# Changes to a nanobody against an acyl carrier protein

The target was the acyl carrier protein of Actinophytocola sp.

Target sequence: MSDWDDRFPALLSESLPELPEGAVLESDTDLAAAGLDSVQLISLVMALEAEYGVTFADEYFSSKTFATPGTVWQAVLELRSEKKEVPQSR

Starting nanobody, numbered sequentially along the chain: QVQLVESGGSLVQPGGSLRLSCAASGRTSSIKIVGWFRQAPGKEREFVAAILWNVGFPNYADSAKGRFTLSRDNTKNTVYLQMNSLKPDDTAVYYCAAHRKFSVPTEPENYDYWGQGTQVTVSS

Structure prediction before any mutation:
Amino acid sequence: MSDWDDRFPALLSESLPELPEGAVLESDTDLAAAGLDSVQLISLVMALEAEYGVTFADEYFSSKTFATPGTVWQAVLELRSEKKEVPQSR
Amino acid sequence: QVQLVESGGSLVQPGGSLRLSCAASGRTSSIKIVGWFRQAPGKEREFVAAILWNVGFPNYADSAKGRFTLSRDNTKNTVYLQMNSLKPDDTAVYYCAAHRKFSVPTEPENYDYWGQGTQVTVSS
């Protein structure tokens, strides 16, 4: 099972109107086949930015990023890591 | 800074097909969303379809769903609207529009750049 919190699958479910209530989102669910479209994708990004305090950089806007719940969550984790980074790395 | 040029509008019989093209030039790396809108005489401009420029995930108005297909050529700065099973009610000037931010794609006021339009006429 993925390491996401309870909020992440709730946000995804809100963006998938064809998803039956109570359906379990697997890490490898095909989001396009589950009904994600451009309107819902934009709303999802806004919700993720607000919930996790991140900003999706342009390079994350690709078909790979939004292919599955797992790839979306990985992008959120990477963006959270970049936000917390202190510019002292060696 | 971005220029959009539509092409492919024509006179066609009911039940026919047309493929519209929207070629973008200029600072196209700034484009996030491309949409198609249409306006018939005496009506307000209405949403037809939109796609996220580098992401995909097309969205269609109810009037277009099942008949129109929006796509982008990955090697070109061009978006296509394939229109099948055309009806007289589809007669309109079709506009391509582009937006530099990820925002609600169905609202024409959200788009920064507009083409001049291409006329589609479906004769009864």

Every structure and binding outcome here was computed, and none was measured.

1. F57Y added a hydroxyl to the binder's Phe57, in CDR2. The original ring lay among target Ala32, Leu36, Asp37, Leu41 and Phe66, and its main chain hydrogen-bonded to that of target Ser38. The variant ranked worse than the starting design, which remained the incumbent. It could not be placed reliably on the target, so I could only suspect that this largely apolar pocket had little use for a polar group.

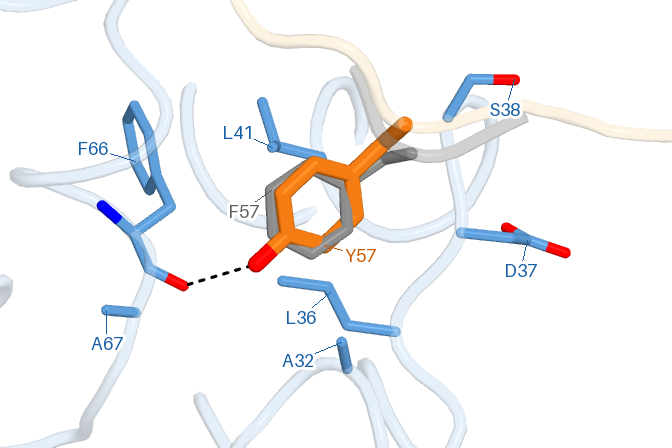
F57Y, with the old side chain in gray, the new one in orange and target residues, including Leu36, Leu41 and Phe66, in blue. These views use one predicted model apiece and draw its polar contacts as dashes; only those that persist from model to model count as bonds in the text.

2. T106I put a more hydrophobic side chain into CDR3, where Thr106 only grazed target Val39. Computed binding was essentially unchanged, and the threonine stayed. Isoleucine made the same glancing contact, which suggested that the position lay too near the rim of the interface for the extra hydrocarbon to be buried.

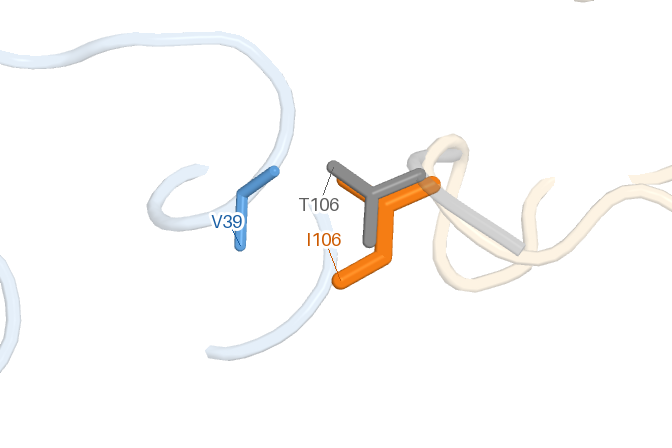
T106I beside target Val39.

3. F102E replaced a CDR3 ring, which had rested against target Phe61, with a carboxylate. The change was expected to hurt and was dropped. The model gave no dependable placement to inspect. Losing the ring contact may have mattered, and a negative charge was probably unwelcome close to target Asp58.

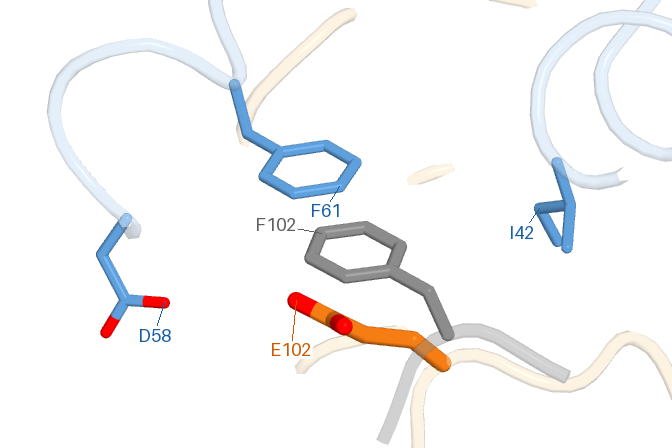
F102E with target Ile42, Asp58 and Phe61.

4. F102H exchanged the same phenylalanine, the neighbor of target Phe61, for a smaller and more polar ring. This design came out ahead in the prediction and became the incumbent. His102 still leaned on Phe61, so the contacts did not explain the gain. Possibly imidazole kept a flat face for packing while sitting more comfortably near the target's Asp58.

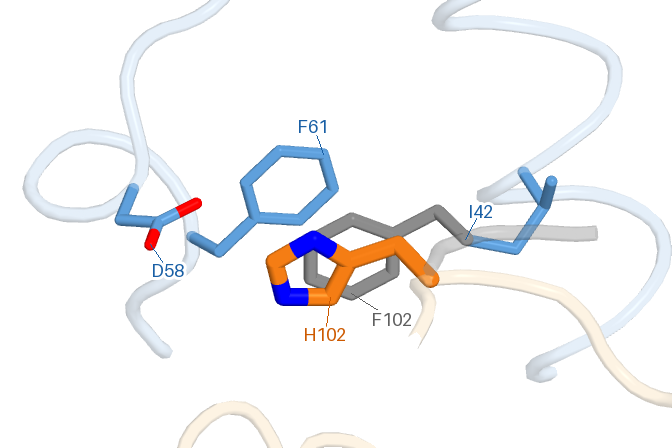
F102H with target Ile42, Asp58 and Phe61.

5. L52G removed the side chain of Leu52 in CDR2, which in the incumbent touched Ser38 and Leu41 on a target helix. Computed binding went down sharply, and the leucine was kept. No trustworthy bound arrangement emerged. Glycine presumably left a hollow against the helix, and it may also have loosened the binder's backbone.

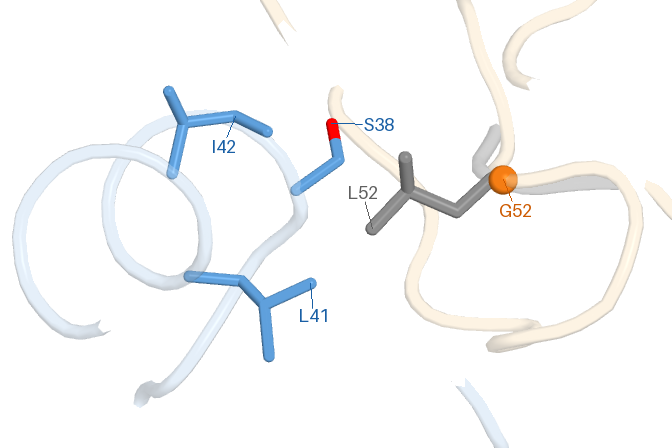
L52G facing target Ser38, Leu41 and Ile42.

6. P58L changed a CDR2 proline that made only marginal contact with target Asp37 and Ser38. It ranked far worse than the incumbent and was discarded. The prediction did not settle on a binding mode. So large a loss from so light a contact suggested a conformational role: proline restricts the backbone, and here it may have held the adjacent Phe57 in position.

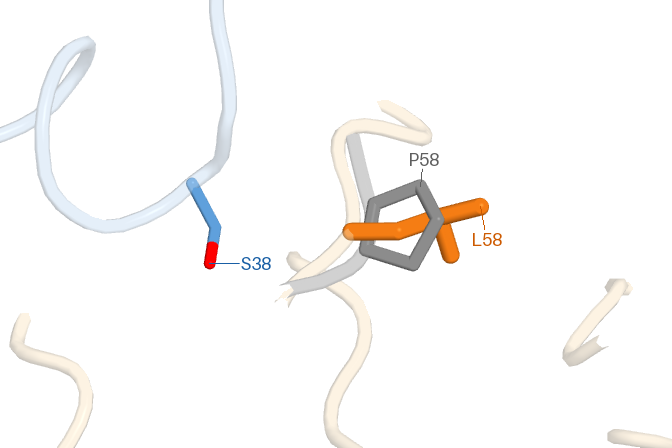
P58L near target Ser38.

7. L52I moved the branch point of the CDR2 side chain that met target Ser38 and Leu41. Computed binding went up, and Ile52 joined His102 in the incumbent. Isoleucine kept both contacts and also reached target Ile42, which leucine had touched in the starting design but no longer did. With size and hydrophobicity nearly equal, a closer fit to the helix was the likely reason.

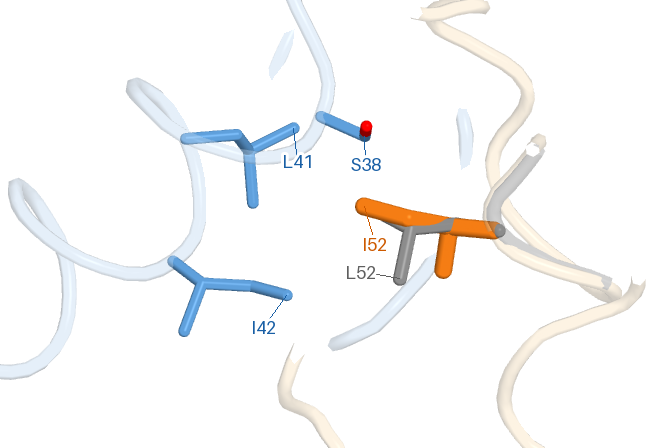
L52I facing target Ser38, Leu41 and Ile42.

8. I52Q introduced an amide where the binder's isoleucine lay against target Ser38, Leu41 and Ile42. The variant came out far behind in the prediction, so Ile52 stayed. There was no reliable complex to examine, but burying an amide against aliphatic side chains would probably have cost it hydrogen bonds to water with little in return.

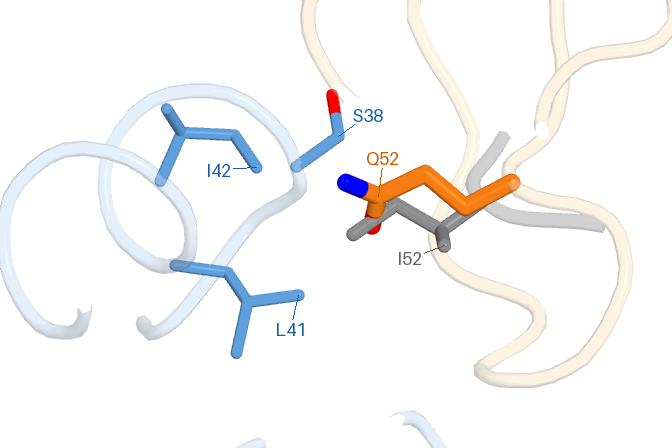
I52Q facing target Ser38, Leu41 and Ile42.

9. H102R placed a long, positively charged side chain in CDR3, where the histidine by then touched target Ile42 and Phe61. It ranked better and was carried forward. Arg102 gave up Ile42 but retained Phe61, formed a salt bridge with target Asp58 and hydrogen-bonded to the backbone of target Phe56. The binder's Ile52 also gained contact with Phe61. Arginine seemed to suit this mixed surface because it could lie along the ring while its guanidinium reached polar partners.

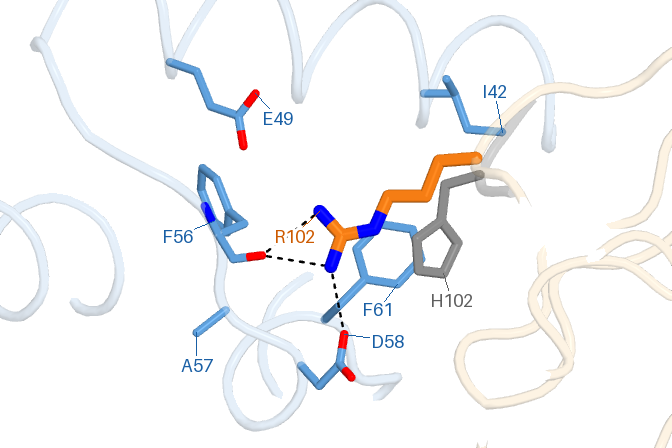
H102R among target Ile42, Phe56, Asp58 and Phe61.

10. R102V substituted a short, branched side chain for the arginine that engaged target Asp58, Phe61 and the Phe56 backbone. The change was expected to hurt badly, and the incumbent stood. The model could not place this variant with any certainty. Valine could offer neither the salt bridge nor the side-chain hydrogen bond, which plausibly accounted for the loss.

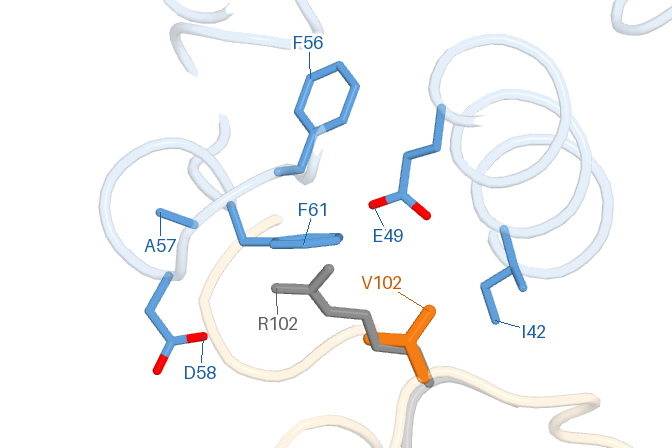
R102V among target Ile42, Phe56, Asp58 and Phe61.

11. K32Y altered CDR1, where Lys32 formed its own salt bridge with target Asp58. Computed binding fell a long way, and the lysine was retained. Tyr32 lay against Asp58 and hydrogen-bonded to it, so the contact survived without the charge pairing. I inferred that a neutral donor was a poor substitute for a cation at this carboxylate, even with the binder's Arg102 present.

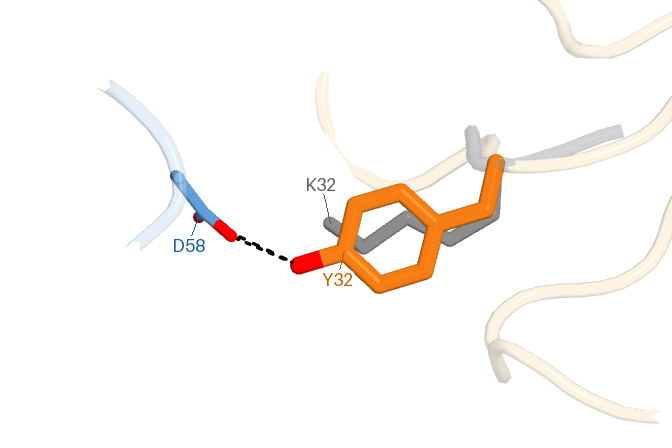
K32Y beside target Asp58.

12. F57I put an aliphatic side chain in place of the CDR2 ring seated among target Ala32, Leu36, Asp37, Leu41 and Phe66. It came out behind the incumbent in the prediction and was not kept. Ile57 touched target Leu36, Asp37, Ser38 and Leu41 but lost Ala32 and Phe66. The main-chain hydrogen bond with Ser38 passed from position 57 to the binder's Pro58, while its Asn59 gained contact with Asp37 and a hydrogen bond to Ser38. These adjustments apparently did not make up for a less completely filled pocket.

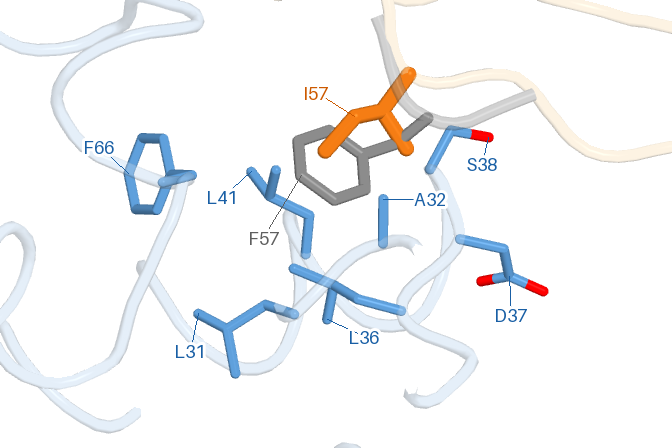
F57I with target Ala32, Leu36, Asp37, Ser38, Leu41 and Phe66.

13. N59Y enlarged a CDR2 residue that, in the incumbent, only brushed target Asp37, Ser38 and Val39. The design ranked far worse and was set aside. Tyr59 settled against Asp37 and Val39, the binder's Phe57 gained a backbone hydrogen bond to Ser38, and its Pro105 met Val39. However, Val104 in CDR3 lost its contacts with Ser38 and Val39. The bulky ring may have made its own contacts at the cost of how CDR3 sat on the helix.

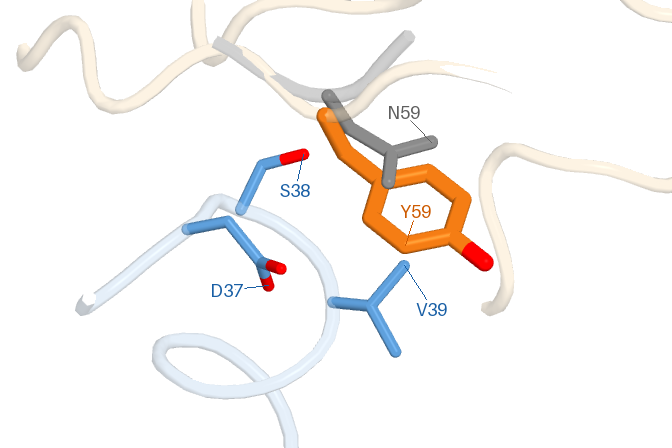
N59Y near target Asp37, Ser38 and Val39.

14. R102L put leucine where the CDR3 arginine paired with target Asp58, bonded to the Phe56 backbone and lay along Phe61. Computed binding dropped steeply, leaving the incumbent in place. Leu102 touched target Ile42 and Phe61 but made neither polar interaction. Elsewhere in the binder, Asn59 and Pro105 gained contacts, while Ile52 lost target Ile42 and Val104 lost target Ser38 and Val39. Hydrophobic contact alone seemed unable to replace what the guanidinium supplied.

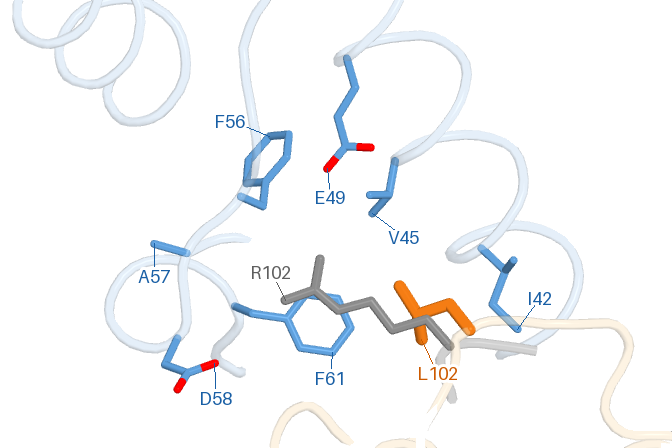
R102L among target Ile42, Val45, Phe56, Asp58 and Phe61.

15. F57Y was tried on the incumbent carrying Ile52 and Arg102, where Phe57 still sat among target Ala32, Leu36, Asp37, Leu41 and Phe66. The change was expected to hurt, and phenylalanine stayed. This time there was a complex to read: Tyr57 kept all those contacts and the main-chain bond with target Ser38, and added a hydrogen bond to the Phe66 backbone. The contacts did not explain the loss, though the new bond may not have repaid the cost of stripping water from the hydroxyl.

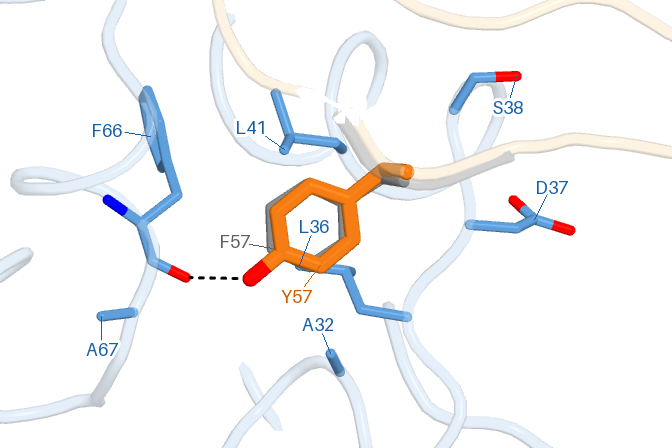
F57Y with target Ala32, Leu36, Leu41, Phe66 and Ala67.

16. P58I set a beta-branched residue in place of the CDR2 proline that skimmed target Asp37 and Ser38. In the prediction it finished far behind the incumbent, which was retained. Ile58 touched those residues just as lightly, but the binder's Phe57 lost its main-chain hydrogen bond with Ser38 and simply rested against it, while Asn59 gained a backbone hydrogen bond to that serine. This supported the idea that proline served mainly to shape the loop.

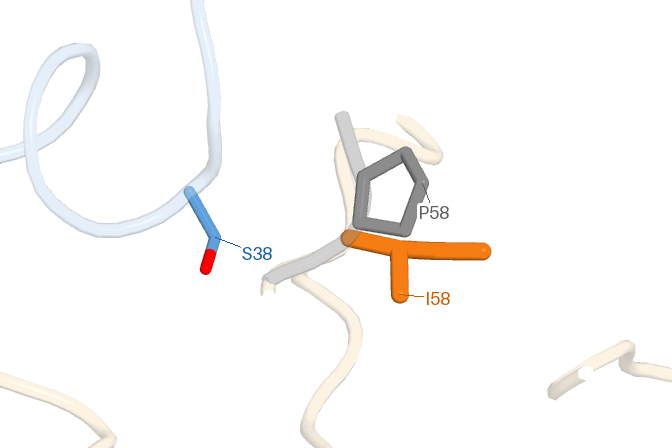
P58I near target Ser38.

17. I52S swapped the CDR2 isoleucine, then in contact with target Ser38, Leu41, Ile42 and Phe61, for a small polar residue. It ranked much worse and went no further. As with glycine and glutamine here, the model found no convincing way to seat the binder. Together these trials suggested that the position needed both bulk and hydrophobicity.

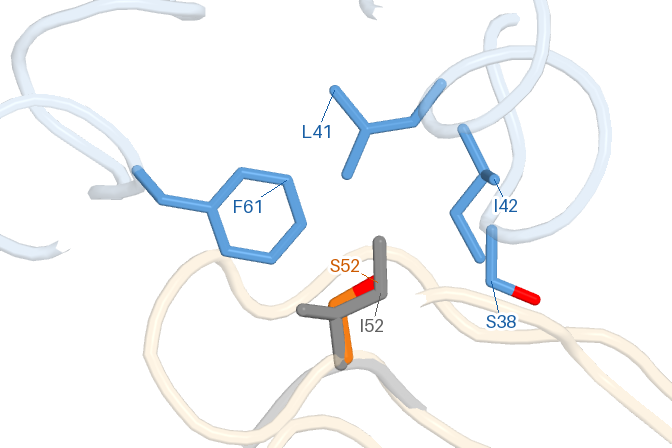
I52S facing target Ser38, Leu41, Ile42 and Phe61.

18. N59Q added a methylene to the CDR2 asparagine lying at the fringe of target Asp37, Ser38 and Val39. Computed binding went down heavily, so asparagine remained. Gln59 pressed against Asp37 and Val39, hydrogen-bonding to the former and to the backbone of the latter, and the binder's Phe57 and Pro105 gained contacts too. Yet its Val104 lost Ser38 and Val39, as with tyrosine, and its Ile52 lost target Ile42. The local gains were probably outweighed by poorer seating along the helix.

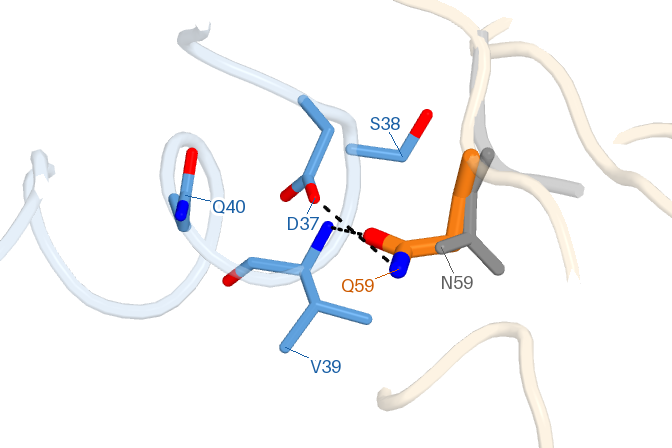
N59Q near target Asp37, Ser38, Val39 and Gln40.

19. R102K exchanged one cation for another at the CDR3 position that engaged target Asp58, Phe61 and the Phe56 backbone. Lysine ranked far worse, and arginine was kept. Lys102 still touched Phe61 but formed neither the salt bridge nor the hydrogen bond. Positive charge alone therefore seemed insufficient, and the longer reach and spread of donors in arginine probably let it serve both partners at once.

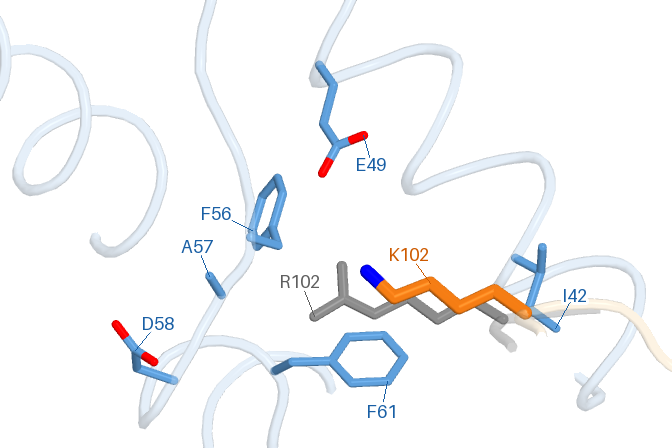
R102K among target Ile42, Phe56, Asp58 and Phe61.

The best design was the incumbent from trial 9, L52I+F102R relative to the start, with position 102 having passed through histidine. It ranked far better than the starting nanobody, and its interface was predicted with moderate confidence.

Final sequence: QVQLVESGGSLVQPGGSLRLSCAASGRTSSIKIVGWFRQAPGKEREFVAAIIWNVGFPNYADSAKGRFTLSRDNTKNTVYLQMNSLKPDDTAVYYCAAHRKRSVPTEPENYDYWGQGTQVTVSS

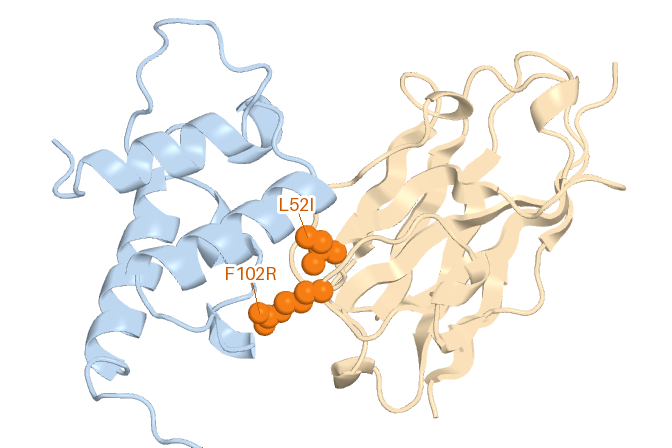
The whole final complex, with the target in pale blue, the binder in pale orange and the L52I+F102R side chains as orange spheres.

The predictions favored a hydrophobic CDR2 together with positive charge directed at target Asp58. In CDR2, phenylalanine did better than tyrosine or isoleucine at position 57, in the pocket lined by target Ala32, Leu36, Leu41 and Phe66, and Pro58 probably maintained its main-chain bond to target Ser38. Position 52 called for a branched aliphatic side chain, preferably isoleucine, against target Leu41, Ile42 and Phe61. For Asp58, the favored binder residues were Lys32 and specifically Arg102, which also reached target Phe61 and the Phe56 backbone. The binder's Val55 lay against target Phe61, Ser62 and Phe66, and its Val104 against target Ser38 and Val39, although neither valine was varied.

The predictions disfavored small or polar residues at binder position 52, leucine or isoleucine at 58, tyrosine at 32, and acidic or aliphatic residues, or even lysine, at 102. They also went against the larger side chains tried at 59, where new contacts came with the loss of existing ones along the target helix.